The target is a SnoaL-like domain-containing protein from Actinomycetota.

Target sequence: MSRENVEIVRRIYAAWVAGSPVESDLLDSEIEWVNPEDAVETGVRRGRGAFASVAESLGDTFGDLRVDFERFIDVGDRVVVIGTMRGHGRGSGIEIERRQGYVWTIRDGRAVRFEWFSDPGAALEAAGLDRDR

Starting minibinder sequence: MTDVEKFKIAYEELYLVLGRDEFREKMEKFAEKNVSKKTLELFKSHKGGDKESFEAFLEDLEEKEQ

Predicted starting complex, target first:
């Protein structure tokens, strides 16, 4: 039952909101942070250290950073999250308000992969769901 | 603060969270308010939205800010 997978993902986001490190037992040692092909910097970062570094950088970079969650969708070993990222660049003042999709892959009670998508439909499709949900 | 420095600050904030199209849109709007007309026109002449395109723009801008 993948309600536990949704709970793992919620705990990760709760740590991020609190500005706290994610509990290491929630993350696989080789967890991947995946930037999509249409990202400014595409690619994959591996490991808990790289994952933590990107998450810390987001918190340092954006004031009033939050994701307003719309949906958590449990799909086998994946959790799809649809939400709106909001915040402003602390240095530039540039405002962000973007509805996005995220895909978490969970294995043996640990997140092994995190992907973000500019288009929520792409996140749904990547998890094997219909894009028009 | 130089126009190079302004662009670097904005880039370091946005590259982690945006796709290329929104990155260009946000950077162009930021530039309209914050950098010289010459710098804005230079930015517009560099069409790409990826990391490599932005780095090429910055190199060009650094050369021209003498």
């Amino acid at each position: 039952m993948s309600r536990e997978n949704v709970e793992i993902v919620r705990r990760i986001y709760a740590a991020w909101v609190a500005g706290s490190p994610v509990e290491s037992d929630l993350l696989d040692s080789e967890i991947e942070w995946v930037n999509p092909e249409d990202a400014v910097e595409t690619g994959v970062r591996r490991g808990r250290g790289a994952f933590a570094s990107v998450a810390e950088s987001l918190g340092d970079t954006f004031g009033d950073l939050r994701v307003d969650f719309e949906r958590f969708i449990d799909v086998g070993d994946r959790v799809v999250v649809i939400g709106t990222m909001r915040g402003h660049g602390r240095g530039s003042g540039i405002e962000i308000e973007r509805r996005q999709g995220y895909v978490w892959t969970i294995r043996d009670g640990r997140a092994v992969r995190f992907e973000w998508f500019s288009d929520p439909g792409a996140a749904l499709e990547a998890a094997g769901l219909d894009r028009d949900r | 603060m130089t126009d190079v420095e302004k662009f670097k600050i904005a880039y370091e904030e946005l590259y982690l969270v945006l796709g290329r199209d929104e990155f260009r849109e946000k950077m162009e709007k930021f530039a309209e308010k914050n950098v010289s007309k010459k710098t804005l026109e230079l930015f517009k002449s560099h069409k790409g939205g990826d990391k490599e395109s932005f780095e090429a723009f910055l190199e060009d801008l650094e050369e021209k800010e003498q």

Every structure and every effect we discuss is a computational prediction, and none has been measured.

Our first trial makes I9R+E13R+L16M+E22D in the starting binder, which serves as the reference. I9 touches target G91, E13 hydrogen-bonds to the target's G91–S92 loop, L16 rests on target V54 and L58, and E22 forms a salt bridge with target R98. Predicted binding is greatly reduced. Three replacements keep their partners, but R13 loses the hydrogen bonds and only leans on target T61. That is the likeliest cause, since arginine cannot accept hydrogen bonds as a carboxylate does.

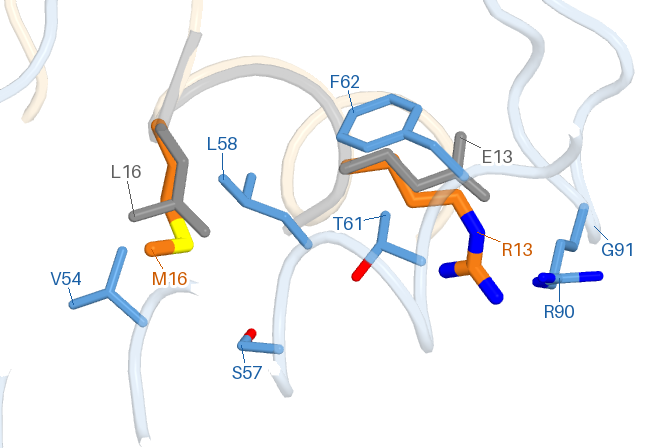
E13R+L16M near target L58, T61 and G91, with old side chains in gray, new ones in orange and target residues in blue. In every panel, a dashed line is a polar contact in that particular model; the text follows the consensus of the predictions, so the two can differ.

Next, take A10G+Y15L+L16Y+E22Q. A10 grazes target S92 and I94, Y15 lies against target V40 and E41, and L16 and E22 sit as just described. The modelled interaction gets much weaker. Y16 leaves its hydrophobic partners for target R45, and Q22 still touches target R98 but without a salt bridge. Either could hurt, and glycine may also loosen the binder's first helix.

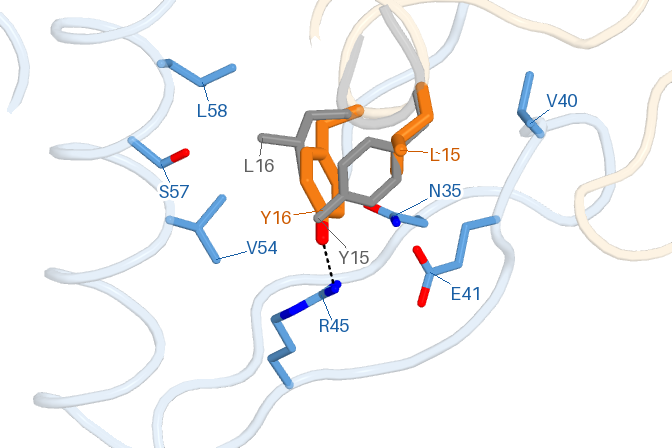
Y15L+L16Y beside target V40, E41, R45 and L58.

In A10T+E12L+V17Q+K26N, the first two positions hardly reach the target. V17, however, sits against target F62 and M85, and K26 touches target I94 and bonds to the backbone of target E95. This variant is predicted to bind worse. The shorter N26 loses that bond, while Q17 puts a polar amide among hydrophobic side chains, and both are plausible costs.

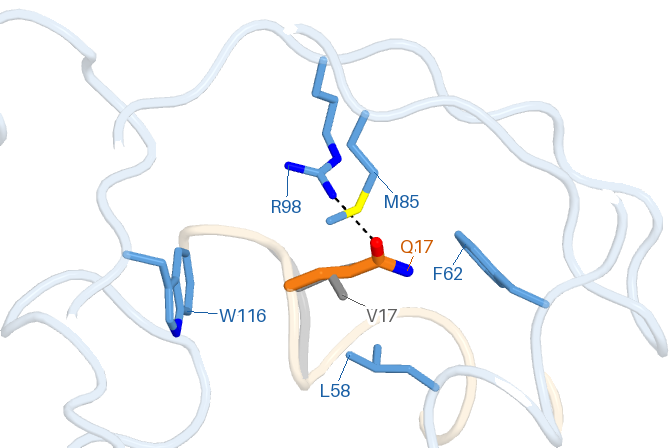
V17Q among target L58, F62 and M85.

Now consider Y11F+G19T. Y11 rests on target V40, and G19, in the loop after the binder's first helix, skims the target around D38. The pair is predicted to stabilize the complex, so it joins the reference. T19 packs against target D38, F11 eases away from target V40, and the backbone of binder V17 switches its hydrogen bond from target Q100 to R98. Threonine may add contact and steady the loop, though neither mutation is tested alone.

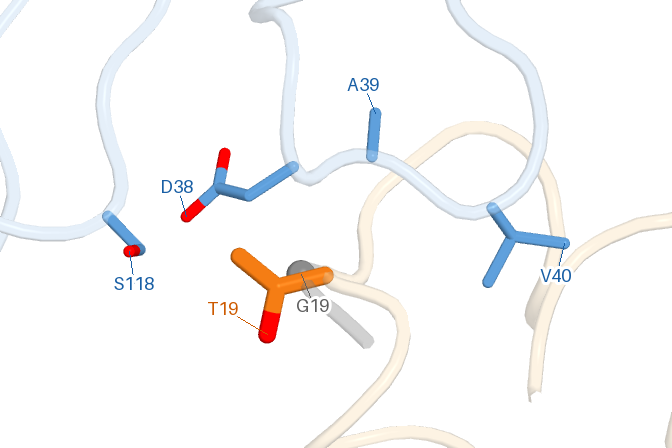
G19T beside target D38, A39, V40 and S118.

From there we try A10E+V17L+F30N+D50E. V17 contacts target L58, F62 and M85, F30 covers target S92 and I94, and A10 and D50 are at the fringe of the interface. Predicted binding is reduced. L17 keeps the same partners and E10 reaches target I94, but N30 loses target S92, and binder L14 slips off target I94. Surrounding that hydrophobic residue with polar groups may be unfavorable.

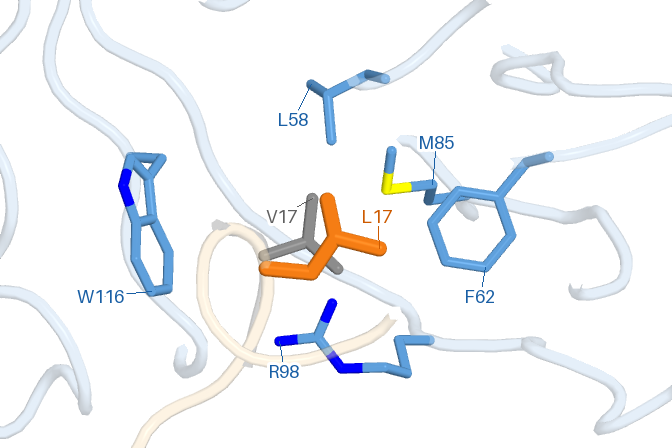
V17L among target L58, F62 and M85.

With F7L+Y15F+E28L+F54M, only Y15 starts out in steady contact, against target V40 and E41. The modelled interaction gets stronger, and all four mutations carry forward into the reference. F15 keeps both partners, while binder I9, L16 and R20 pick up contacts with target S92, T61 and V40, respectively. The tyrosine hydroxyl looks dispensable, but the gain could equally come from the other three mutations adjusting how the binder's helices sit together.

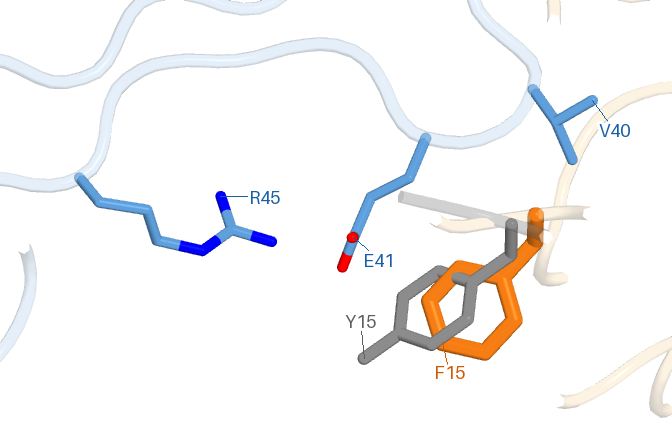
Y15F beside target V40, E41 and R45.

The next trial is I9H+F15Y+F30T+K51Y. I9 touches target G91 and S92, and F30 touches target S92 and I94. F15 and K51 both meet target V40 and E41, with K51 adding a backbone hydrogen bond and a salt bridge. This combination is predicted to destabilize the complex severely. H9 and Y15 keep their contacts, but T30 loses target S92 and Y51 nearly lets go altogether. The loss of the lysine's bonds probably explains a good part of it.

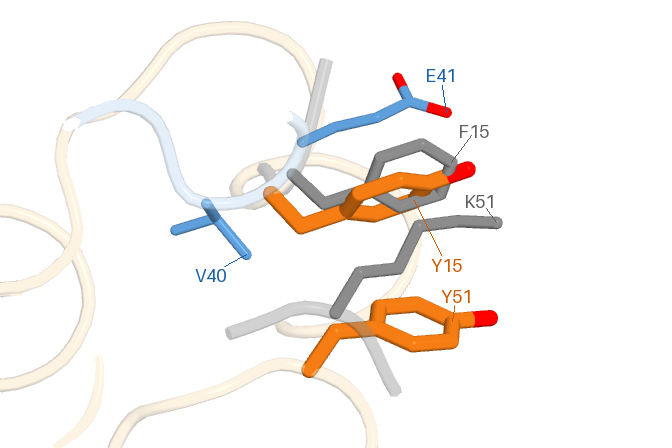
F15Y+K51Y next to target V40 and E41.

What about V17A+F30Y? V17 lies against target F62 and M85, and F30 against target S92 and I94. Predicted binding is essentially unchanged, and we keep the reference. A17 gives up target M85 but retains target F62 and its backbone bond to target R98, while Y30 covers the same residues as before. A smaller residue at 17 and another ring at 30 seem tolerable, unless their effects cancel.

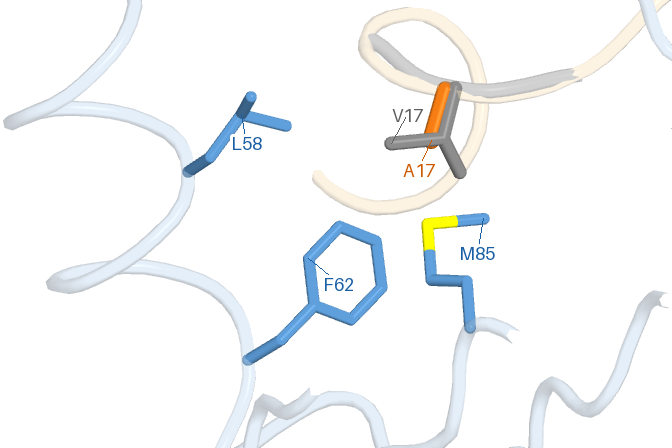
V17A facing target L58, F62 and M85.

We turn to I9Y+E13Q+V17E+R20P. I9 and E13 engage the target loop around G91, V17 meets target F62 and M85, and R20 hydrogen-bonds to the target backbone from E37 to A39. The variant is predicted to bind far worse. Its placement is too uncertain for us to read new contacts. On chemistry alone, a charge in the hydrophobic site at 17 looks costly, as does proline, which lacks the arginine's hydrogen-bond donors.

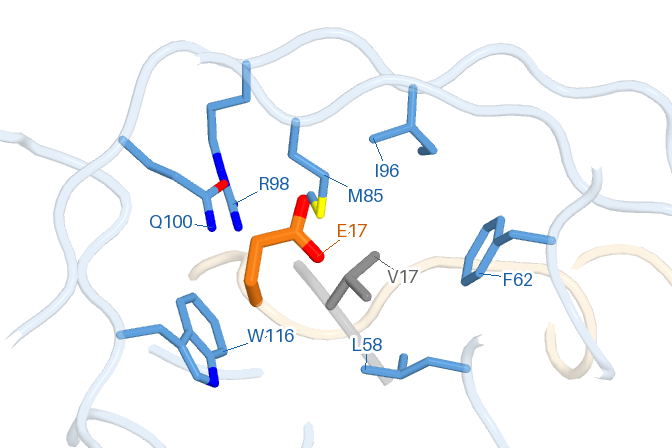
V17E, overlaid on the reference pose, near target L58, F62, M85 and R98.

In E13D+F15R+R20K+F23M, E13 starts out bonded to target R90 through S92 and resting on target T61, while F15, R20 and F23 gather around target V40. The modelled interaction weakens. D13 keeps part of the network but loses target T61 and R90, and K20 drops the bond to target A39. R15 trades packing for a salt bridge with target E41, close to the like charge of target R45, while M23 stays on target V40. Several modest losses may be adding up.

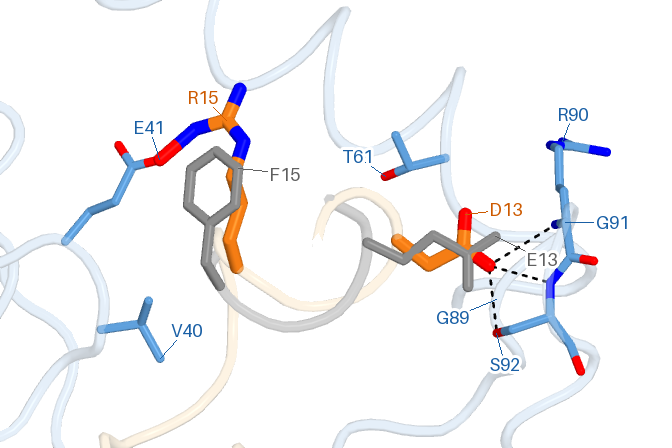
E13D+F15R with target V40, E41, T61 and G89 through S92.

L14D+F30Q changes two hydrophobic residues that both lie against target I94. Here predicted binding is sharply reduced. D14 instead meets target S57 and T61, Q30 keeps only target I94, and binder E13 and K26 lose their bonds to target R90 and E95. The likely lesson is that this target strand needs a nonpolar cover, which also helps keep nearby hydrogen bonds aligned.

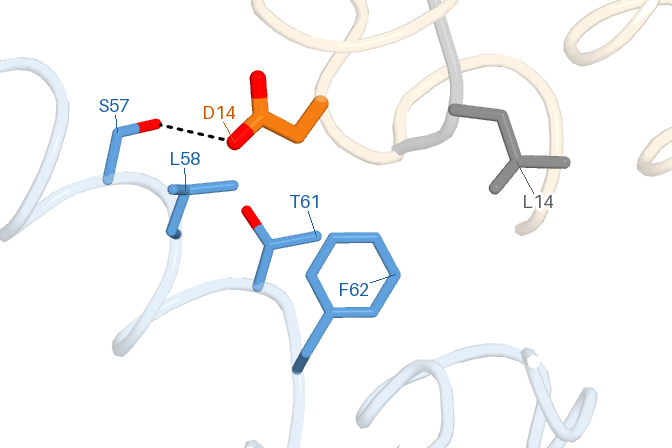
L14D near target S57, T61 and F62, with the old binder overlaid on the new pose.

Now take L18V+R20G. L18 makes a backbone hydrogen bond with target V40, and R20 holds target E37 through V40. The complex is predicted to be strongly destabilized. V18 keeps its bond, but G20 retains only the backbone link to target D38, and binder K51 loses its bond to target V40. Removing the arginine side chain is the probable cause, perhaps compounded by glycine's flexibility at the start of a helix.

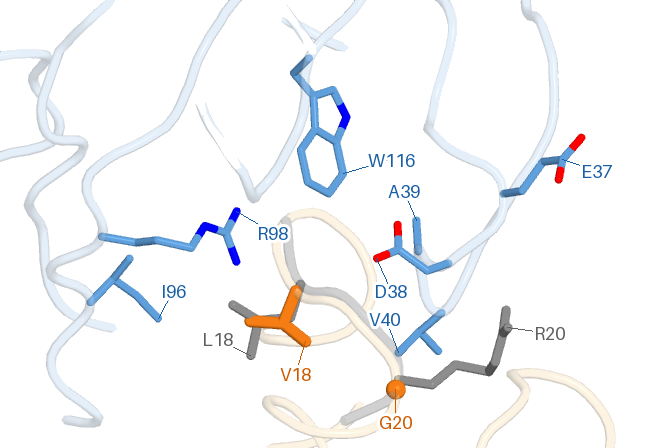
L18V+R20G alongside target E37, D38, A39 and V40.

For L14P+F15T+L16A+E22W, the original partners on the target are I94 for L14, V40 and E41 for F15, L58 and T61 for L16, and R98 for E22. The modelled interaction becomes far weaker. P14 moves to target T61, A16 makes only glancing contact, and W22 has no salt bridge, although T15 gains a hydrogen bond to target E41. Lost packing and a proline within the binder's first helix could both contribute.

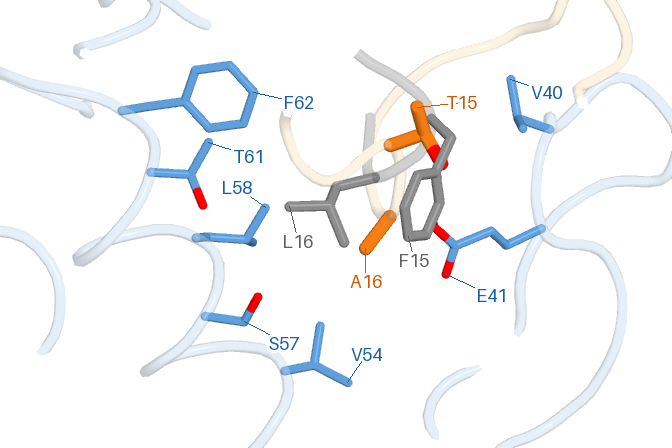
F15T+L16A near target V40, E41, L58 and T61.

F15K+R20L alters the ring on target V40 and E41, and the arginine bonded to target E37 through A39. This binder is predicted to bind worse. K15 keeps its packing and adds a salt bridge with target E41, but L20 loses the bonds to target E37 and A39. As with glycine, that suggests the arginine's polar end matters, and the new charge pair does not appear to compensate.

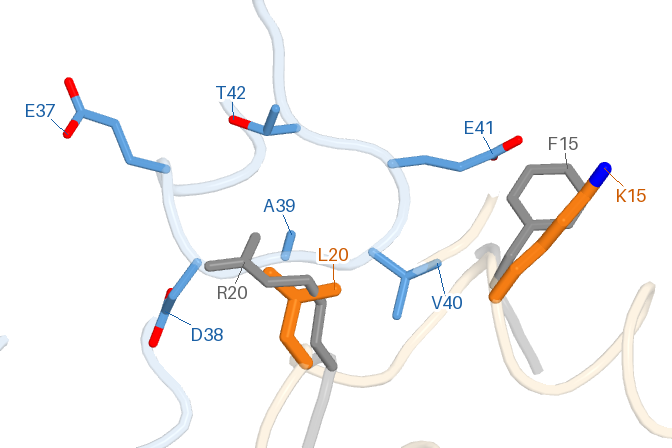
F15K+R20L along target E37 through T42.

Next comes E13K+E22D+K26Y+F30W. E13 grips target R90 through S92, E22 pairs with target R98, K26 bonds to target E95, and F30 covers target S92 and I94. Predicted binding is reduced by a large margin. The binder shifts, with K13 turning to target S57 and T61, Y26 moving in beside the vacated loop, and W30 scarcely in contact. D22 keeps the salt bridge. Charge reversal at 13 is again a suspect, though the bulky new rings may also drive the shift.

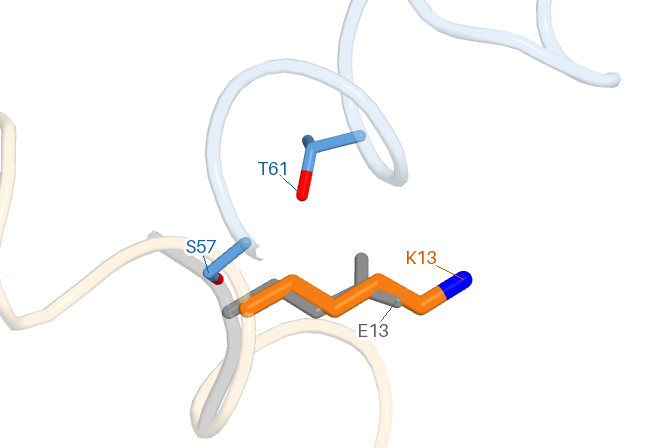
E13K near target S57 and T61, with the old binder overlaid on the new pose.

In L16E+V17F+T19S+K51R, L16 and V17 start on the patch formed by target L58, T61, F62 and M85, T19 touches target D38, and K51 holds target V40 and E41. The set is predicted to destabilize the complex. E16 turns to form a salt bridge with target R45, and F17 exchanges target M85 for S57 and L58. Since S19 keeps its contact and R51 its bonds, the rearranged hydrophobic packing seems the likelier cost.

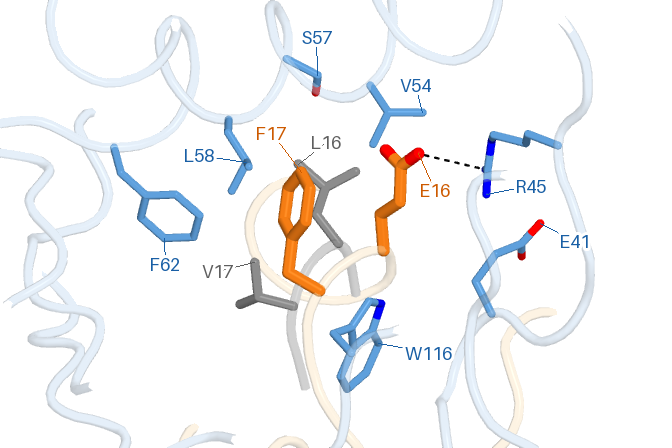
L16E+V17F among target R45, V54, S57, L58 and F62.

Consider T19H+E22D, where T19 rests on target D38 and E22 pairs with target R98. The modelled interaction gets weaker. D22 keeps the salt bridge, and H19 even adds contact with target S118 and a hydrogen bond to target R98. However, binder V17 and R20 lose their bonds to target R98 and E37, so the larger histidine may gain its contacts at its neighbors' expense.

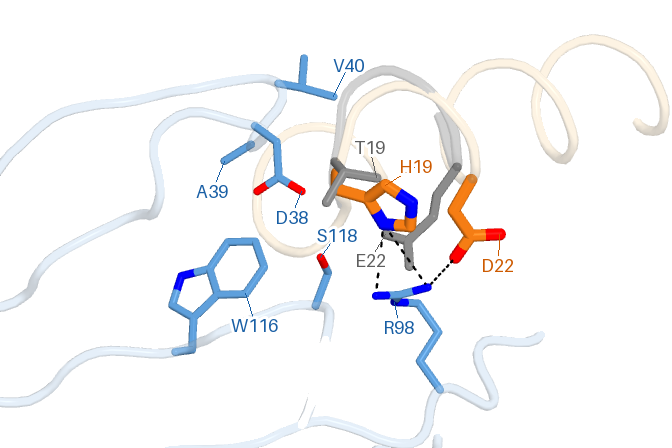
T19H+E22D near target D38, R98 and S118.

With F15P+V17I, we change the ring on target V40 and E41 and the valine on target F62 and M85. Predicted binding is reduced. Both replacements keep those partners and I17 adds target I96, so their own contacts do not explain it. Proline may distort the helix, and binder K51 does lose its backbone bond to target V40.

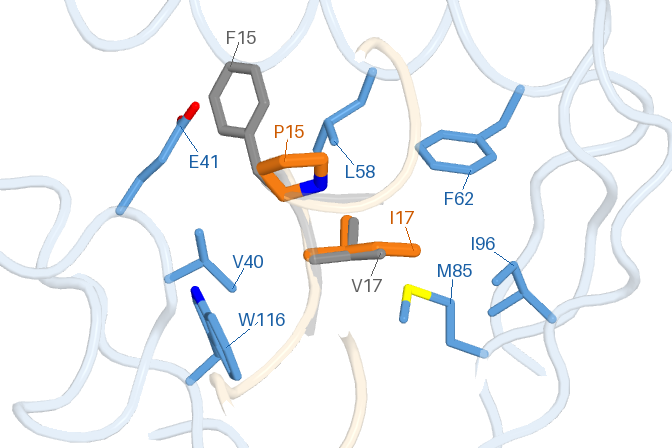
F15P+V17I with target V40, E41, F62, M85 and I96.

E13M+F23M replaces the glutamate bonded to target R90 through S92 and a ring that touches target V40. The variant is predicted to bind much worse. M23 stays on target V40, and M13 packs broadly against target T61, F62, G89, I94 and I96, but its hydrogen bonds to the loop are gone. The earlier variant carrying F23M with aspartate at 13 suffers less, which points to the missing carboxylate without proving it responsible.

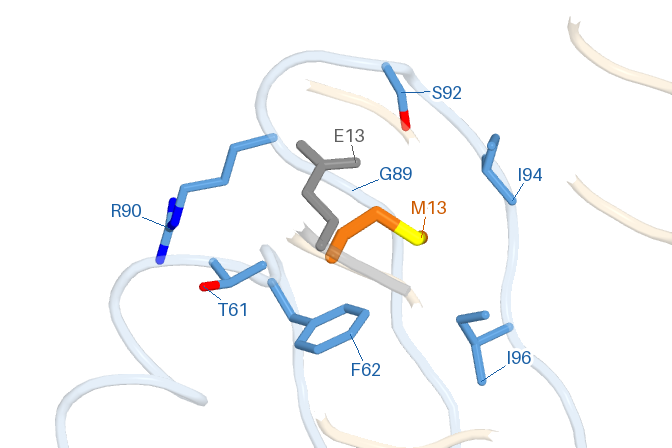
E13M among target T61, F62, G89, S92, I94 and I96.

The best design overall is therefore F7L+Y11F+Y15F+G19T+E28L+F54M. It is predicted to bind far better than the starting binder, and its interface is modelled with confidence.

Final sequence: MTDVEKLKIAFEELFLVLTRDEFREKMLKFAEKNVSKKTLELFKSHKGGDKESMEAFLEDLEEKEQ

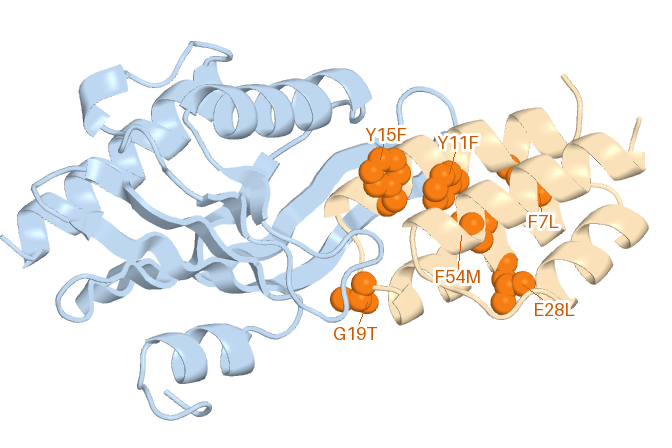
The whole final complex, with the target in pale blue, the binder in pale orange and side chains that differ from the start as orange spheres.

So what does this target want? The predictions favor a binder that holds two target loops through hydrogen bonds and covers the hydrophobic surface between them. For the target's R90–S92 loop, they favor glutamate at binder position 13. For its E37–E41 loop, they favor arginine at 20 and lysine at 51, supported by threonine at 19 and phenylalanines at 15 and 23.

In between, they favor leucines at 14 and 16 against target I94 and L58, a small nonpolar residue at 17 against target F62, and phenylalanine or perhaps tyrosine at 30 over target S92 and I94. Binder E22 and K26 add polar links to target R98 and E95.

Because the mutations come in groups, each preference is an inference. Taken together, the predictions argue against removing the carboxylate at 13, replacing the arginine at 20, putting polar groups on the hydrophobic patch, or placing proline in the contacting helices. New salt bridges and extra packing do not appear to pay when they displace these interactions.